# Designing a minibinder against ClpS

The target is the ATP-dependent Clp protease adapter protein ClpS from Helicobacter.

Target sequence: MPKQNQIENATETLEKLQEPIRYKVILLNDDYTTQDFVIEILQKVFHKGFEESLNLMLQIHHNGRGMCGIYPYDIAETKAMQVRKMAKEKQFPLRAILEKI

Starting binder: SAAKRRKLLRIIRKLMRVTREGGSEEEINEISEKLIDAYIEFEKDEGEEELTEEEFRELRRKLLKDFKIFAKDPDLMLAALRVLERQVEAAGQ

Here is the predicted structure of the unmutated complex.
């Protein structure tokens, strides 16, 4: 059984300090983005299955927002940018925001 | 299979038509259940993920819950059905 010592504890602490800060990617409801587009975003950008996409679209629609996934910053920002790009191409005002955990 | 895909598309299109025509919630729920069963058979045959029988039962339960909400909101129903139709059509390409 591995035992703890000063070197092993210090290594573990450094690894924890180096872990990336994680962010929720959240979609916000609006009155102009179509619901089938929301489902498509959830499938294509966030890789949700069909039923998960439906359920999350309902949450966004009814609650005003929904959490689409938790990622390190660079990945979360890339996904938010993908959402903004796809929405802009369709002239939808769909917003994706990041919230630090 | 092509037969399961064709059956599923037929039910999707029927539900879209009944929804657009303002069918009763009871009629819509009946067609929704048939659609969900056909969808699960299609997924067992064509799906990329290997699900257990318990996972398929849970999927069915969740879809039934979702579609009961859609039965009360034609715009949500049509949005879901448009996405499903496109996916099922693409699977035959």
């Amino acid at each position: 059984m591995p035992k703890q010592n000063q070197i092993e504890n210090a290594t573990e602490t450094l690894e924890k300090l180096q872990e990336p800060i994680r962010y929720k990617v959240i979609l916000l409801n609006d009155d102009y983005t179509t619901q089938d587009f929301v489902i498509e975003i959830l499938q294509k950008v966030f890789h949700k299955g069909f039923e998960e996409s439906l359920n999350l679209m309902l949450q966004i629609h009814h609650n005003g927002r929904g959490m689409c996934g938790i990622y390190p910053y660079d990945i979360a920002e890339t996904k938010a940018m993908q959402v903004r790009k796809m929405a802009k191409e369709k002239q939808f005002p769909l917003r994706a925001i990041l919230e630090k955990i | 299979s092509a037969a399961k895909r064709r059956k599923l598309l037929r039910i999707i299109r029927k539900l879209m038509r009944v929804t657009r025509e303002g069918g009763s919630e009871e009629e819509i729920n009946e067609i929704s259940e048939k659609l969900i069963d056909a969808y699960i058979e299609f997924e067992k045959d064509e799906g990329e993920e290997e699900l257990t029988e318990e996972e398929f039962r849970e999927l069915r339960r969740k879809l039934l819950k979702d579609f009961k909400i859609f039965a009360k909101d034609p715009d949500l129903m049509l949005a879901a059905l448009r996405v499903l139709e496109r996916q099922v059509e693409a699977a035959g390409q």

All structures and binding effects described here are computed estimates, untested by experiment.

## Helix 4 and the preceding loop

What happens if the starting binder, our first baseline, takes A to L at position 80 and R to A at position 82, both in helix 4?

Result: Predicted binding is much weaker. A80 grazes target I39, F50 and L54, and R82 forms a salt bridge with target D36. The new design has no reliable pose. Leucine may crowd the interface, but neither mutation is tested alone.

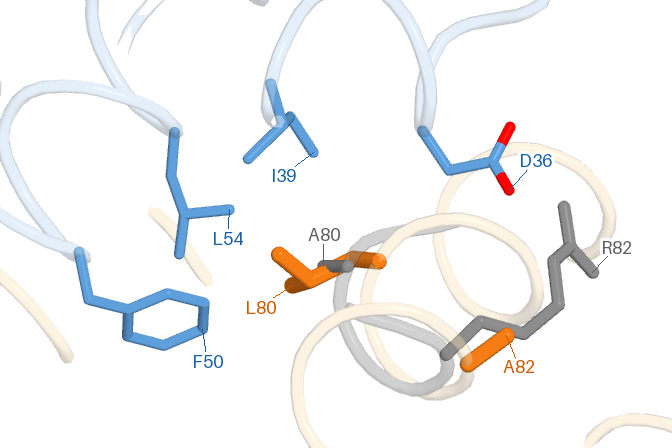
The mutations A to L at position 80 and R to A at position 82 are overlaid on the baseline pose (old side chains gray, new orange), with target D36, I39, F50 and L54 in blue. Each close-up shows one of several predicted models, with close polar atoms joined by dashes; the discussion ignores those that don't recur across predictions.

What about F to M at position 67, in helix 3, with Q to R at position 87, in helix 4?

Result: Predicted binding weakens sharply. F67 originally brushes target L54, while Q87 hydrogen-bonds to target Q43. The mutated binder cannot be placed with confidence, and either change could be responsible.

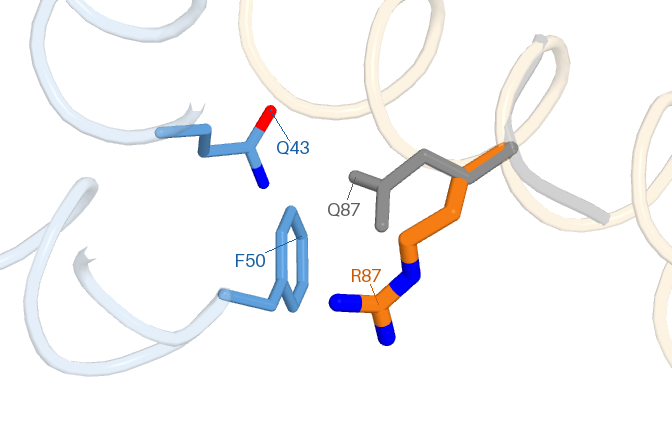
Q to R at position 87 is overlaid near target Q43 and F50.

How does the loop respond to D to Y at position 73?

Result: This design is predicted to bind far more weakly. D73 makes only glancing contact with target H61, yet tyrosine leaves the pose uncertain. The contacts say little; perhaps aspartate helps shape the loop.

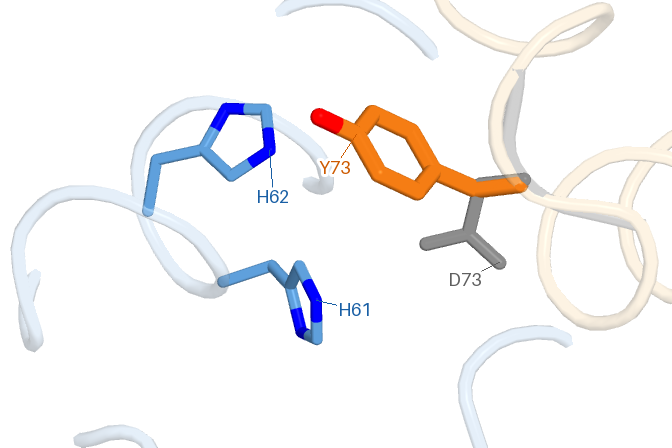
D to Y at position 73 is overlaid beside target H61 and H62.

## Facing target F50 and E51

Suppose we combine Y to F at position 39, in helix 2, with D to S at position 66, in helix 3?

Result: Much weaker binding is predicted. Y39 rests against target F50, and D66 against target E51 and L58. Serine removes a negative charge beside the target's acidic E51, which sounds helpful, but no dependable pose emerges. The cost could lie in the shorter side chain or in losing tyrosine's hydroxyl.

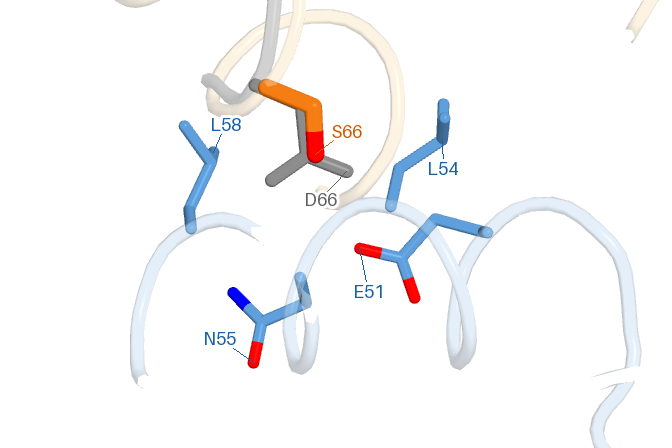
D to S at position 66 is overlaid near target E51, L54, N55 and L58.

And D to E at position 66 with F to Y at position 67?

Result: Predicted binding is again far weaker, with no settled pose. Glutamate extends the charge already near target E51, while tyrosine adds a polar group to a ring that skims target L54. Their effects cannot be separated.

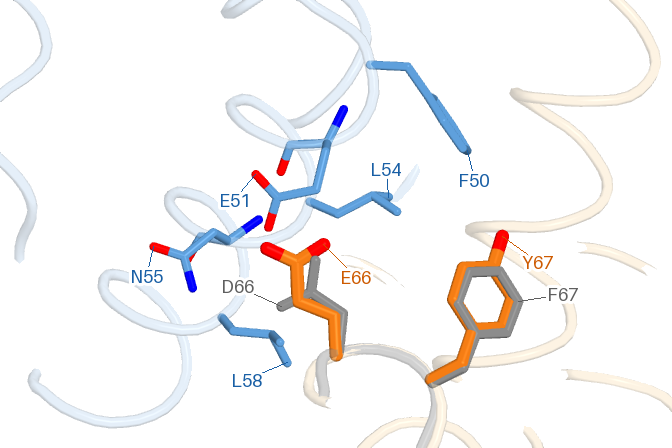
D to E at position 66 and F to Y at position 67 are overlaid near target F50, E51, L54, N55 and L58.

## Facing target Q35 and M57

What follows from A to I at position 79 and Q to H at position 87, both in helix 4?

Result: The pair greatly weakens predicted binding. A79 sits against target Q35 and D36, whereas I79 only grazes target Q35, M57, L58 and H61. Position 87 trades its hydrogen bond to target Q43 for contact with target F50.

The binder also shifts: its L76 gains target L58, its D66 and I69 lose that residue, and its F70 loses target M57. The branched isoleucine may displace the helix, though histidine could contribute.

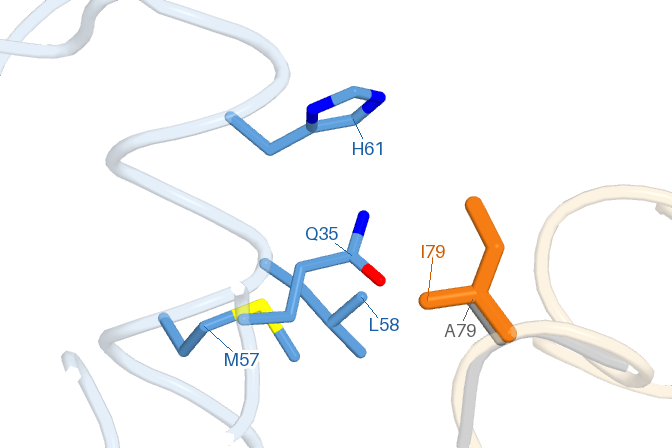
A to I at position 79 is shown with target Q35, M57, L58 and H61, the old binder laid onto the new pose.

What does L to N at position 76, early in helix 4, do?

Result: Binding is predicted to be much weaker. L76 nestles against target Q35, M57 and H61, while the asparagine design has no convincing placement. A polar amide is probably a poor partner for the target's methionine.

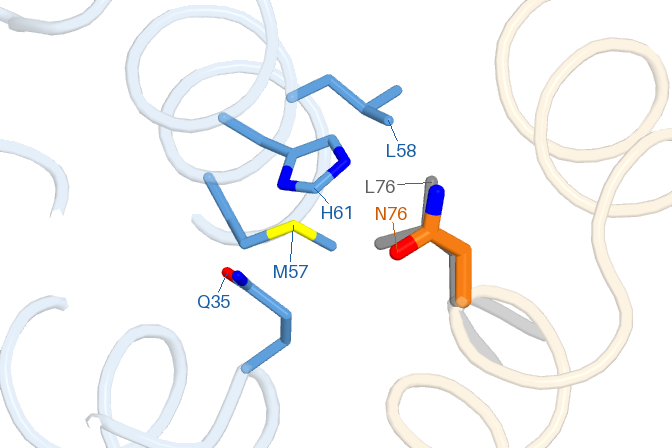
L to N at position 76 is overlaid near target Q35, M57, L58 and H61.

## Outside the contact patch

How about R to E at position 20, in helix 1?

Result: Predicted binding is stronger, and this design becomes the baseline. Neither side chain touches the target consistently, and binder R82 loses its salt bridge to target D36. The contacts do not explain the gain.

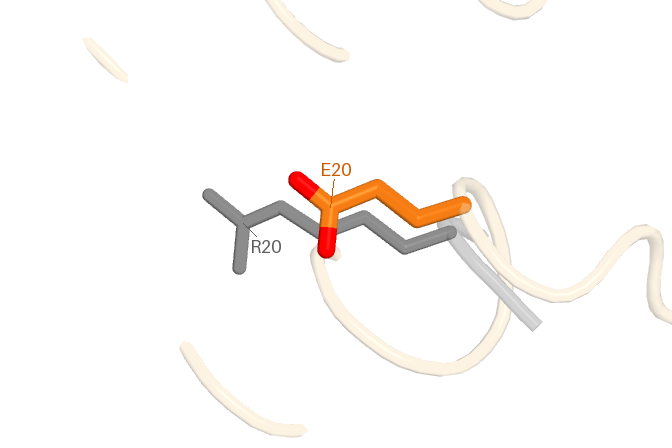
R to E at position 20 is shown, with no target residue near enough to draw.

With E20 in place, what comes of D to Y at position 75, in helix 4?

Result: Predicted binding becomes far weaker. D75 has no lasting target contact, and the tyrosine design lacks a trustworthy pose, so the cause is unclear.

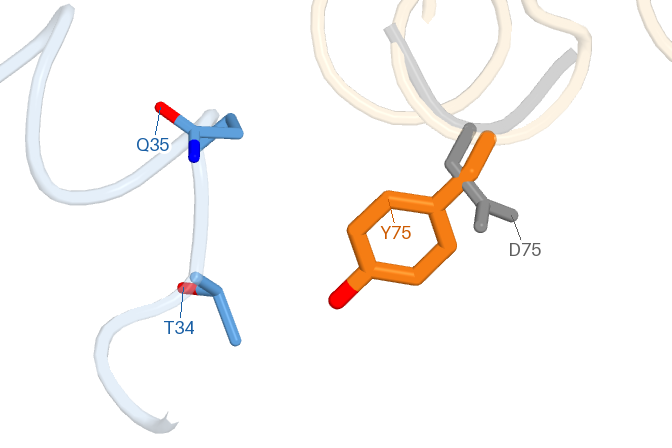
D to Y at position 75 is overlaid near target T34 and Q35.

## Around target F50 and the acidic residues

What if helix 4 takes A to V at position 80 and L to H at position 84?

Result: The prediction is much weaker binding, without a clear pose. A80 lightly touches target I39, F50 and L54, and L84 leans on target F50. Both designs that enlarge position 80 fare badly, but each carries another mutation; here histidine brings polarity to a hydrophobic contact.

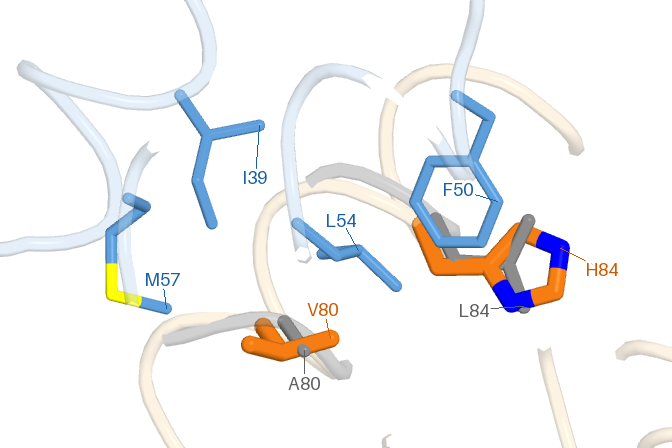
A to V at position 80 and L to H at position 84 are overlaid near target I39, F50, L54 and M57.

How does D to P at position 66 fare?

Result: Predicted binding weakens greatly. D66 lies against target E51, and with proline no reliable pose remains. Lacking a backbone amide hydrogen, proline may distort helix 3.

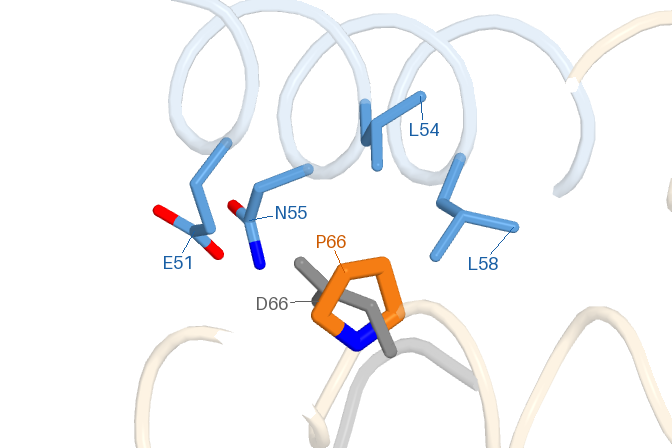
D to P at position 66 is overlaid beside target E51, L54, N55 and L58.

What about L to Y at position 84 alone?

Result: Far weaker binding is predicted. Leucine's contact with target F50 gives way to an uncertain pose. As with histidine, a polar ring may fit this spot less well than an aliphatic side chain.

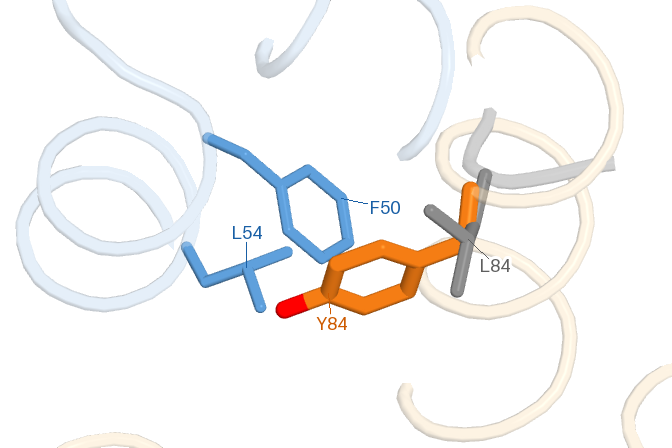
L to Y at position 84 is overlaid near target F50 and L54.

What happens with Y to R at position 39 and R to H at position 86?

Result: Predicted binding is much weaker, and the binder's placement is unresolved. In the baseline, Y39 meets target F50, while R86 in helix 4 forms salt bridges with target D36 and E40. Losing either the aromatic contact or the long, positive side chain could matter.

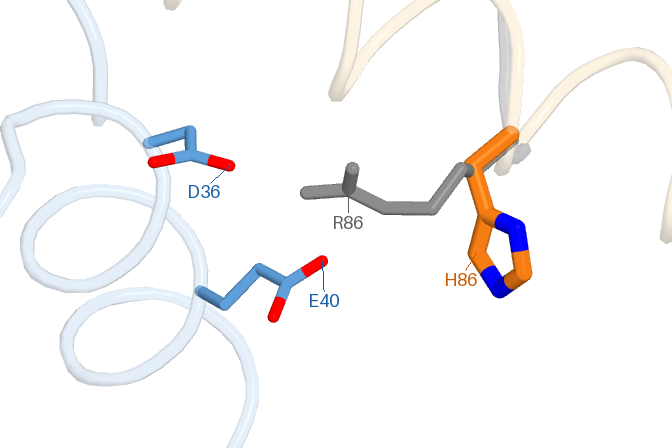
R to H at position 86 is overlaid beside target D36 and E40.

Suppose D to Y at position 75 comes together with Q to E at position 87?

Result: The pair strengthens predicted binding, and both mutations join the baseline. Y75 makes no consistent target contact, and E87 keeps the hydrogen bond to target Q43. Binder V83 gains contact with target F50, while binder D66 stops pressing against target E51, though their charges stay close.

Since Y75 alone is unfavorable, E87 appears to make the difference, perhaps as a better hydrogen-bond acceptor. It is never tested without Y75, however.

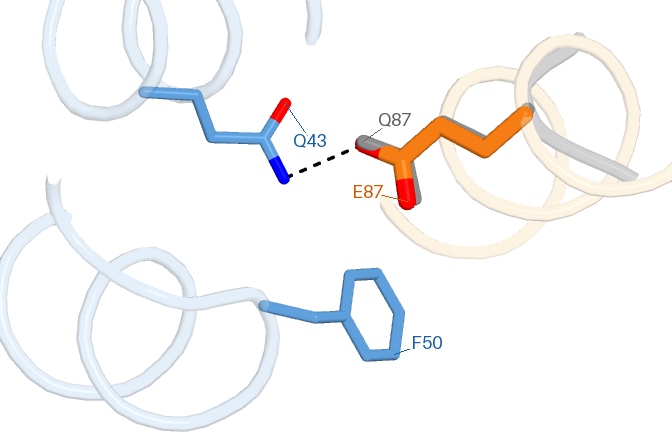
Q to E at position 87 is shown with target Q43 and F50.

## Along helix 3

What is the effect of L to V at position 63?

Result: This mutation makes predicted binding much weaker. L63 reaches target F50 and E51, but valine keeps only the latter. It seems too short to cover the aromatic ring.

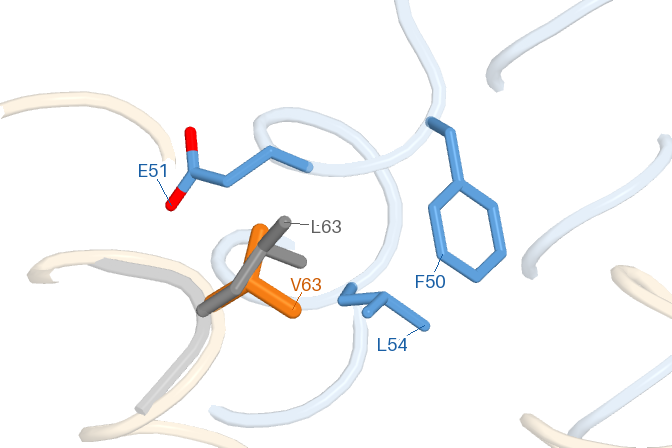
L to V at position 63 is shown with target F50, E51 and L54.

And D to A at position 66?

Result: Predicted binding is weaker. Alanine removes the like charge near target E51, but exchanges firm contact with target L58 for faint touches on target N55 and L58. The lost packing may outweigh any relief from repulsion.

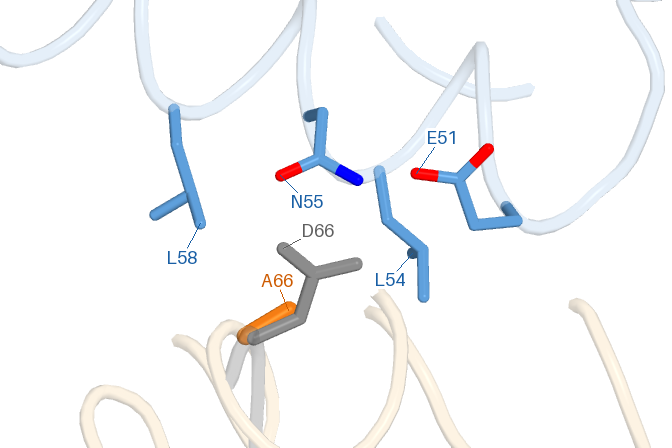
D to A at position 66 is shown with target E51, L54, N55 and L58.

## The whole interface

The best design carries R to E at position 20, D to Y at position 75 and Q to E at position 87. Its interface is modeled with confidence, and its predicted binding is much stronger than the starting binder's.

Final binder: SAAKRRKLLRIIRKLMRVTEEGGSEEEINEISEKLIDAYIEFEKDEGEEELTEEEFRELRRKLLKDFKIFAKDPYLMLAALRVLEREVEAAGQ

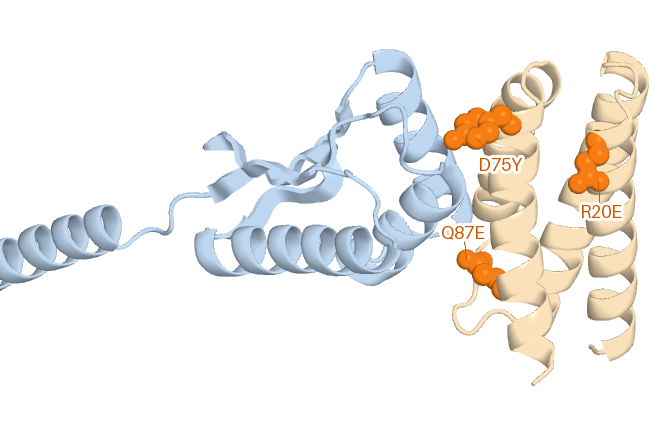
The final complex shows the target in pale blue and the binder in pale orange, with mutated side chains as orange spheres.

The predictions favor hydrophobic cover for target F50, supplied by binder Y39, L63, V83 and L84, and for target M57 and L58, supplied by binder I69, F70 and L76. Single mutations support leucine at positions 63, 76 and 84. Among polar contacts, the favored binder offers E87 to target Q43 and R86 to target D36, while its R82 salt bridge appears dispensable.

They argue against shortening binder L63, putting polar groups at 76 or 84, or placing tyrosine at 73. Aspartate remains preferred at 66 despite the nearby like charge. Small residues at 79 and 80 also look safer, although that evidence comes only from paired mutations.